The starting design is a 125-residue nanobody that sits against a largely helical face of its target, a glutaredoxin from Ranunculaceae. All structures and binding effects described here are computed predictions, not laboratory measurements.

Target sequence: MLELYERRCPPGGKNSVIVYKTSGGNKKAIEDFNEIVFKFHLEQIEFTVRDIYEDLRFRNELAKVLGKKDVKAPVVSVKGRLIGGLDEVEKLSYEELAILFHGIPKKYKEESDD

Starting binder: EVQLVESGGGLVQPGGSLRLSCAASGVDPSNAIAGWFRQAPGKGREFVATHYRLETTVRTNYADSVKGRFTISRDNAGNSVYLQMNSLRAEDTAVYYCLFMELDPDDAGKAYLYWGQGTQVTVSS

A model of the two together, with the target as the first chain:
Amino acid sequence: MLELYERRCPPGGKNSVIVYKTSGGNKKAIEDFNEIVFKFHLEQIEFTVRDIYEDLRFRNELAKVLGKKDVKAPVVSVKGRLIGGLDEVEKLSYEELAILFHGIPKKYKEESDD
Amino acid sequence: EVQLVESGGGLVQPGGSLRLSCAASGVDPSNAIAGWFRQAPGKGREFVATHYRLETTVRTNYADSVKGRFTISRDNAGNSVYLQMNSLRAEDTAVYYCLFMELDPDDAGKAYLYWGQGTQVTVSS
């Protein structure tokens, strides 16, 4: 399944899920990001959020991942593969997302503490 | 404090319909996702459907196994979520759990998940 996506690995992306956001983005960019992370929280996997508005290093990093200077968030990277934005994520069923995330650590909270 | 109460489960014949309800209290419905998961005996909890409403945008998602048969909806206030289940099959037999999820307002990498106690759905002749 990963073989369907281009290898465009950002720093630290080989074994991780990264979601690029922009806190300076328009309403659609914010809503698309929220939808993506809701889906990923439901999968209970570890993922990292990188804000391209707050950190120009992330903007430059994303430009290299996308291969273009004019970058727009949100963008998802999984295990060094460029997945894309919400449109690309929505094409995947929840079952397909689980396959995509195979090998990604589960995000668990300690349940013994209040 | 958050409380989620499911209702509407029961026994129904194949091809029949049920409507599940989940009433939430103590949850801010703004920017919250609501959903349904199910668990059959001896199996893990399985995604069924989600309903996401940010200001005026509504997005719904369904597991492939229920698309076209189940419909998730939410009241105007957002505190109640519903699952209309049509054309029910034996394999839909499970305990159905509602879910509400809020993003941490300061860190979208964190979320708070709240689960109901579940309501039994049994599809049998």

Numbering runs sequentially along each chain, without an antibody scheme. Binder I33, Y52, M101 and L103 gather around target F38. In CDR2, binder E55 forms a salt bridge with target K27, and binder R59 with target D32 and E90. CDR3 lies against target H41 and hydrogen-bonds to target K107 through the backbone. Each candidate is made from, and compared with, the best design so far, called the parent sequence.

Problem: Is there any binding benefit from Y52K+M101F?

Solution: None, the pair is a predicted liability. Binder K52 forms a salt bridge with target E35 but gives up the tyrosine's hydrogen bond to target N34 and its packing against F38. Binder F101 keeps target F38 and H41 but loses L42, while binder T50 takes over from L103 against target F38. Poorer hydrophobic fit may outweigh the new charge pair, though neither replacement is tested alone.

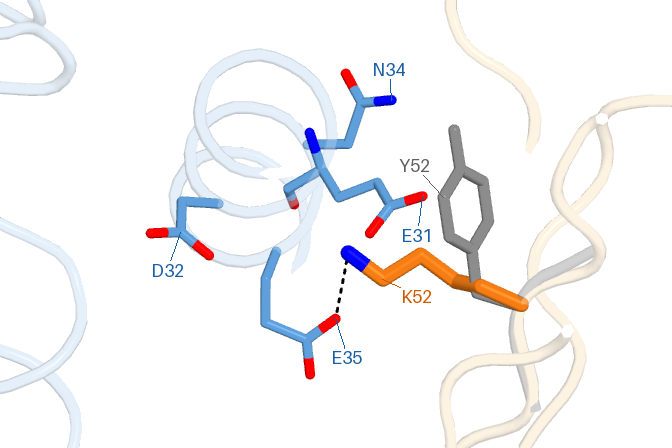
Y52K near target E31, D32, N34 and E35, with the old binder laid onto the new pose, the old side chain gray, the new one orange and target residues blue. The close-ups each come from a single predicted structure, whose polar contacts are dashed; the description keeps to bonds found in a majority of the models.

Problem: Is the nanobody a worse binder after T56S+T57D?

Solution: No, it is predicted to bind about the same, and the parent sequence stays. These CDR2 positions lose a faint contact with target K27 and a hydrogen bond to target E31, so neither interaction appears essential.

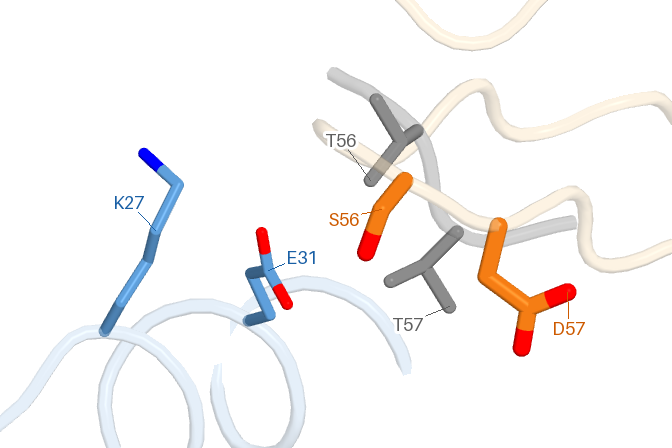
T56S+T57D beside target K27 and E31.

Problem: With Y112H, does the binder become less sticky toward the target?

Solution: No, it is modelled as about equally sticky. Neither ring makes a lasting target contact from this CDR3 position, which probably explains the indifference. Y112 stays.

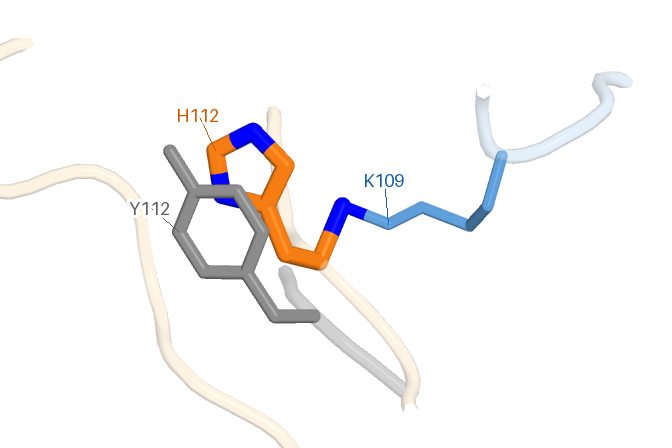
Y112H with target K109.

Problem: How would you characterise the binding outcome of R59Y+G109T+A111Q?

Solution: Predicted binding is impaired. The parent sequence uses these positions for salt bridges to target D32 and E90, a backbone hydrogen bond to target K107 and packing against target H41. Removing arginine from acidic surroundings is a plausible cost, but the candidate cannot be placed reliably, so its contacts offer no explanation.

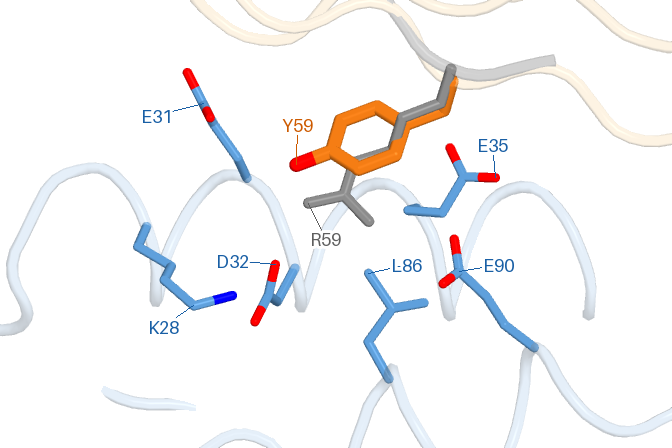
R59Y laid onto the earlier design's pose, among target K28, E31, D32, E35, L86 and E90.

Problem: If the binder carried Y52G, would its binding get stronger?

Solution: No, computed binding stays about the same, and Y52 is retained. Glycine gives up the hydrogen bond to target N34 and the packing against target E35 and F38. The tyrosine therefore looks dispensable, suggesting that Y52K+M101F suffers from introducing lysine or from changing M101.

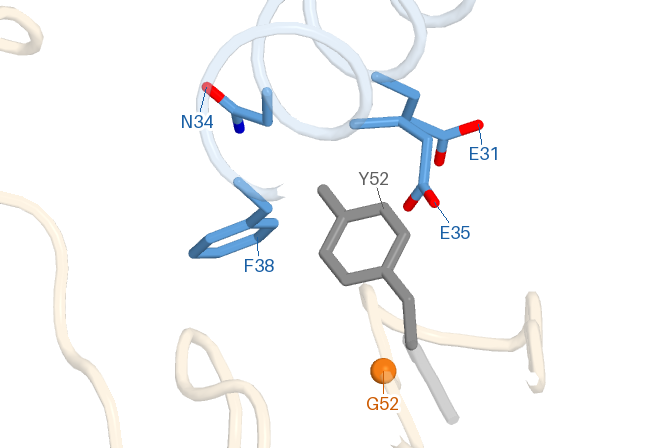
Y52G facing target E31, N34, E35 and F38.

Problem: Does I33L bring any binding benefit?

Solution: Yes, a predicted benefit, and L33 joins the parent sequence. This CDR1 position rests against target F38 both before and after, while binder F47 loses its contact with target Y94. Leucine branches farther from the backbone and may fit the aromatic ring better, but the contacts alone do not explain the gain.

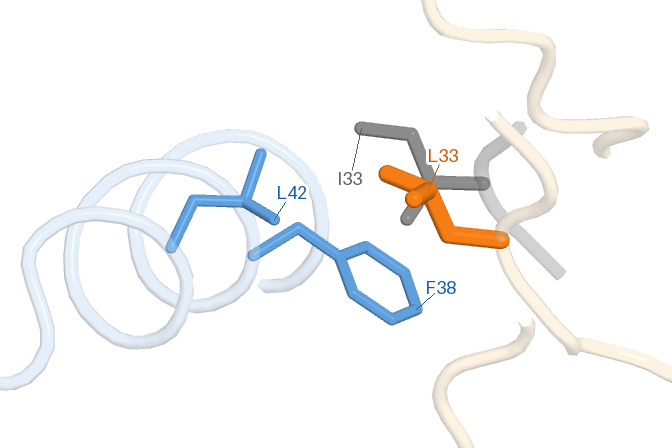
I33L beside target F38 and L42.

Problem: Does N31P+G109R+A111S bind worse than the parent sequence?

Solution: No, it is expected to bind about the same, and is not kept. Binder R109 adds packing against target F47 and V49 while preserving the backbone bond to target K107. Binder S111 still meets target H41, and P31 loses a marginal contact with target F38. The added contacts bring no clear net gain.

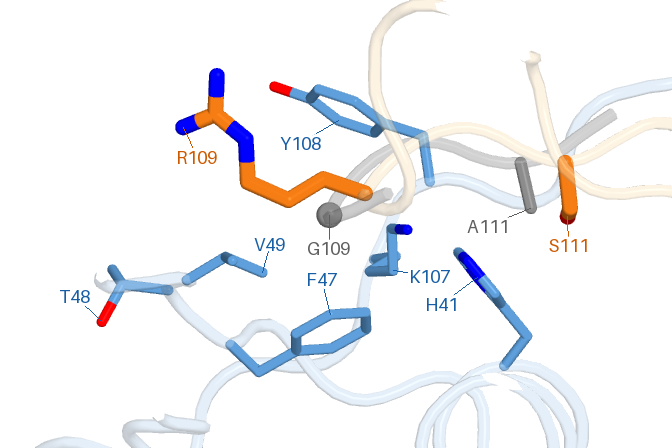
G109R+A111S among target H41, F47, T48, V49, K107 and Y108.

Problem: Does E55D+G109V+A111N make the binder less sticky?

Solution: No, predicted stickiness is about equal, so the parent sequence stands. Binder V109 lies against target F47, T48 and V49, N111 adds a hydrogen bond to target H41, and D55 only grazes target K27, much as the glutamate does in this parent. Again, a richer set of contacts need not mean a better design.

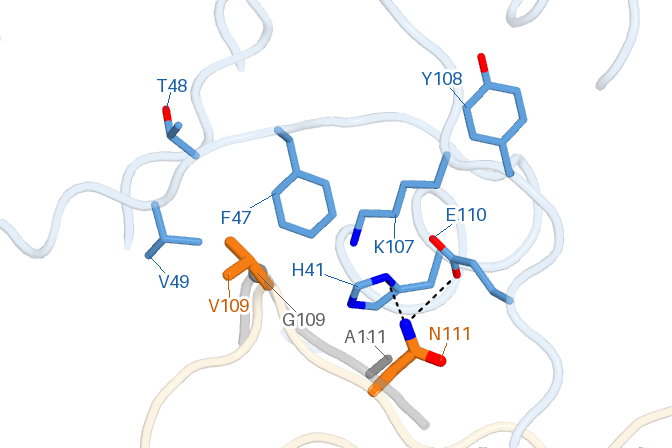
G109V+A111N among target H41, F47, T48, V49, K107, Y108 and E110.

Problem: What is the binding outcome of Y52Q+A108P+G109T?

Solution: Modelled binding improves, and all three replacements are carried forward. Binder P108 keeps alanine's packing against target F33 and its backbone bond to H41, and also reaches target V49. Binder T109 trades the backbone bond to target K107 for packing against target F47 and V49. Binder Q52 keeps target F38 but lets go of N34. Proline may stiffen CDR3 in a useful shape, although no single replacement can be credited.

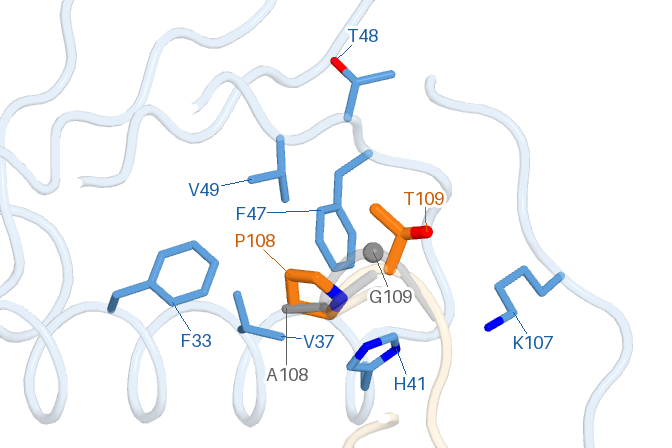
A108P+G109T with target F33, V37, H41, F47, T48, V49 and K107.

Problem: Would L103R+T109I+K110S strengthen binding?

Solution: No, it is predicted to weaken greatly. In the parent sequence, L103 sits against target N34, V37 and F38, T109 meets target F47 and V49, and K110 just brushes target H41. The candidate has no dependable pose, so its contacts are unknown. Putting charged arginine on a largely nonpolar helical patch is a likely, but unproven, cause.

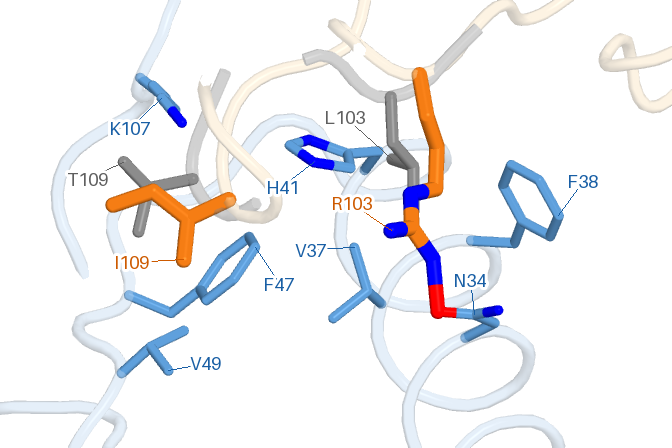
L103R+T109I with target N34, V37, F38, H41, F47, V49 and K107.

Problem: Is any binding benefit gained from L54K+L99I+L103T?

Solution: None, this is a large predicted liability. Binder T103 still touches target F38 but no longer reaches N34 or V37. Binder K54 loses leucine's packing against target E31, while position 99 stays at the fringe of target L42. Another steep loss involving L103 suggests that this site needs a sizeable hydrophobic side chain, though both candidates carry other replacements.

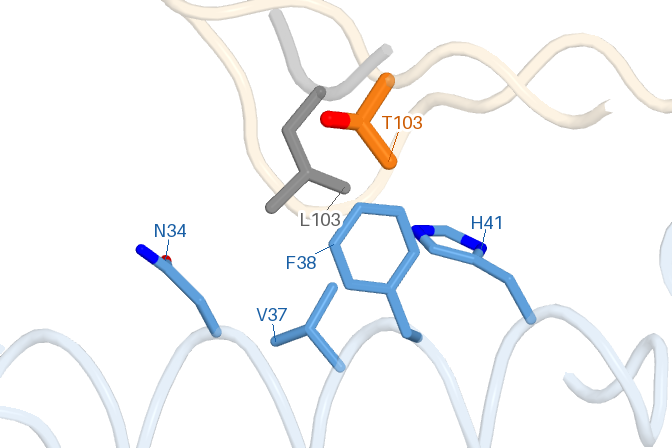
L103T against target N34, V37, F38 and H41.

Problem: Is the binder worse after K110R?

Solution: No, its computed binding is about the same, and K110 stays. Arginine preserves the positive charge and only skims target H41 and K107, as befits a peripheral position. Binder L33 picks up target L42 without evident benefit.

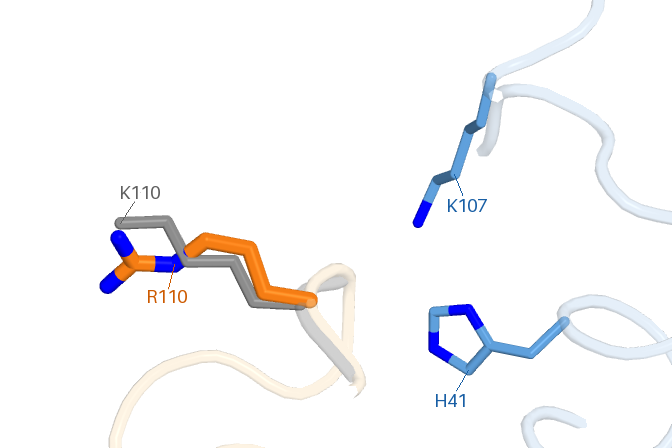
K110R near target H41 and K107.

Problem: With E55H+M101I+L113Q, does the binder become less sticky?

Solution: Yes, it is predicted to be less sticky. Binder H55 gains a hydrogen bond to target E31 and removes a like-charge pairing there, but forfeits the salt bridge with target K27. Binder I101 holds target F38 and L42 yet loses H41, which binder Q113 scarcely reaches. Losing either the salt bridge or methionine's long, flexible reach could be responsible.

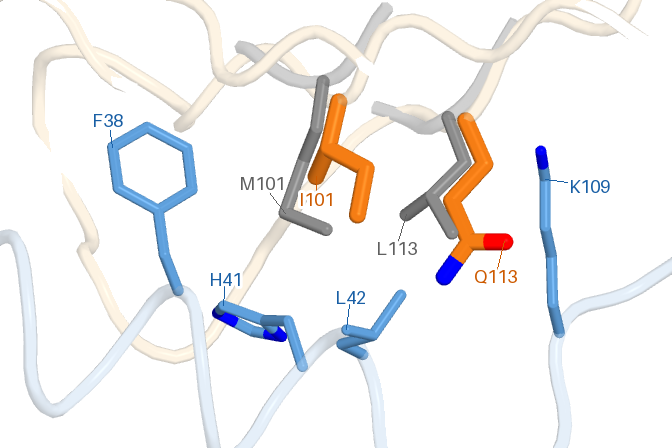
M101I+L113Q with target F38, H41, L42 and K109.

Problem: How does L54G+T109K+L113Y affect binding?

Solution: Modelled binding is impaired. Binder Y113 newly packs against target H41 and hydrogen-bonds to its backbone. However, binder K109 keeps target F47 while losing V49, and G54 gives up most contact with target E31. Lysine may suit the target's strand less well than threonine, but the three effects are not separated.

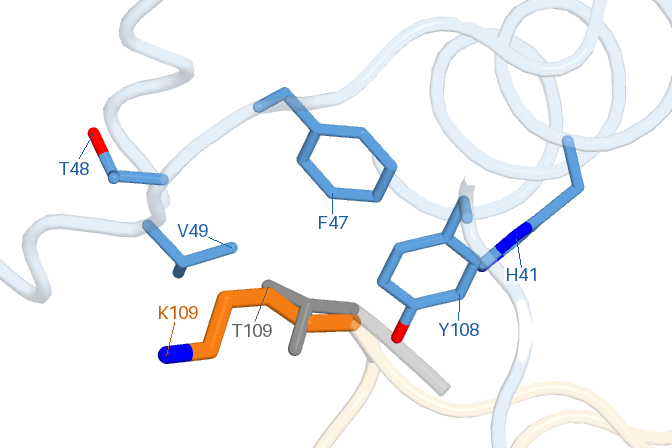
T109K beside target H41, F47, T48, V49 and Y108.

Problem: If the binder carried T50S+R59G+T109K, would it bind more strongly?

Solution: No, predicted binding weakens sharply. Binder G59 loses the salt bridge to target D32 and the packing against E35, and binder K109 again misses target V49. The pose shifts, separating binder Q52 from target F38 and binder M101 from target L42. New hydrogen bonds, including one from binder S50 to target E35, do not compensate. R59 plausibly helps anchor the nanobody's orientation.

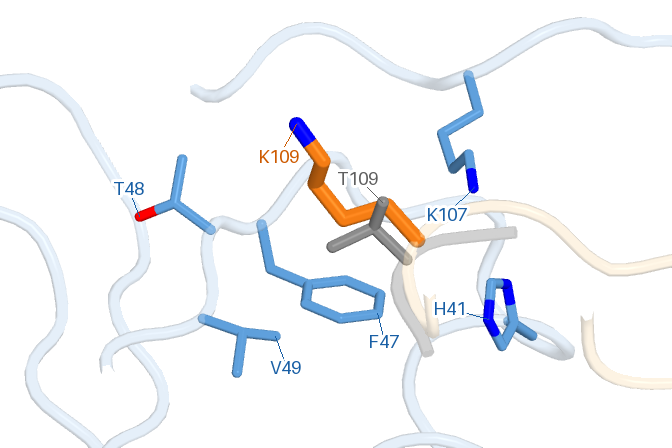
T109K beside target H41, F47, T48, V49 and K107.

Problem: Does L54G+L113F offer any binding benefit?

Solution: Yes, a predicted benefit, and both replacements are kept. Binder F113 packs against target H41, where leucine makes no lasting contact. Binder G54 largely releases target E31, while binder L33, Q52 and T56 gain contacts with target L42, E35 and K27, respectively. Aromatic packing against histidine may drive the gain, though glycine could also help CDR2 settle. Since L54G+T109K+L113Y shares the glycine, its loss probably stems from the lysine, the tyrosine hydroxyl or both.

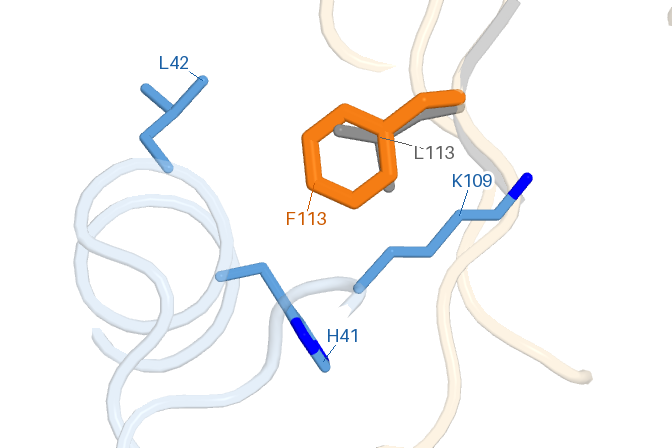
L113F with target H41, L42 and K109.

The best design overall is I33L+Y52Q+L54G+A108P+G109T+L113F. It is predicted to bind far better than the starting design, with moderate confidence in its modelled interface.

Final binder: EVQLVESGGGLVQPGGSLRLSCAASGVDPSNALAGWFRQAPGKGREFVATHQRGETTVRTNYADSVKGRFTISRDNAGNSVYLQMNSLRAEDTAVYYCLFMELDPDDPTKAYFYWGQGTQVTVSS

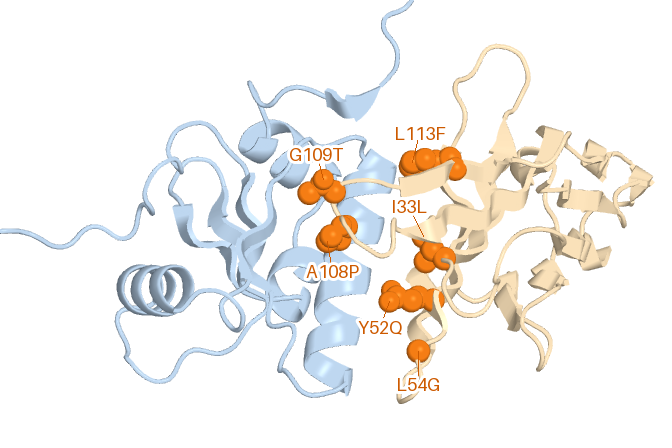
The whole final complex, with the target pale blue, the binder pale orange and side chains that differ from the start as orange spheres.

For this target, the predictions favor hydrophobic cover over the helix bearing V37, F38, H41 and L42. On the binder, that means leucine at 33, the only replacement to help on its own, with flexible methionine at 101, leucine at 103 and phenylalanine at 113. They also favor binder proline at 108 and threonine at 109, which extend the interface to target F47 and V49. Around this core, they favor complementary charges, with binder R59 facing target D32 and E90, and binder E55 facing target K27.

Binder position 52 can do without its ring, and positions 56, 57, 110 and 112 tolerate the replacements tried without gain. The predictions argue against polar or charged residues at binder position 103, removal of R59, lysine at 109, and side chains at 101 that reach only part of the target's F38, H41 and L42 patch. Each of those cautions is inferred from candidates carrying several replacements.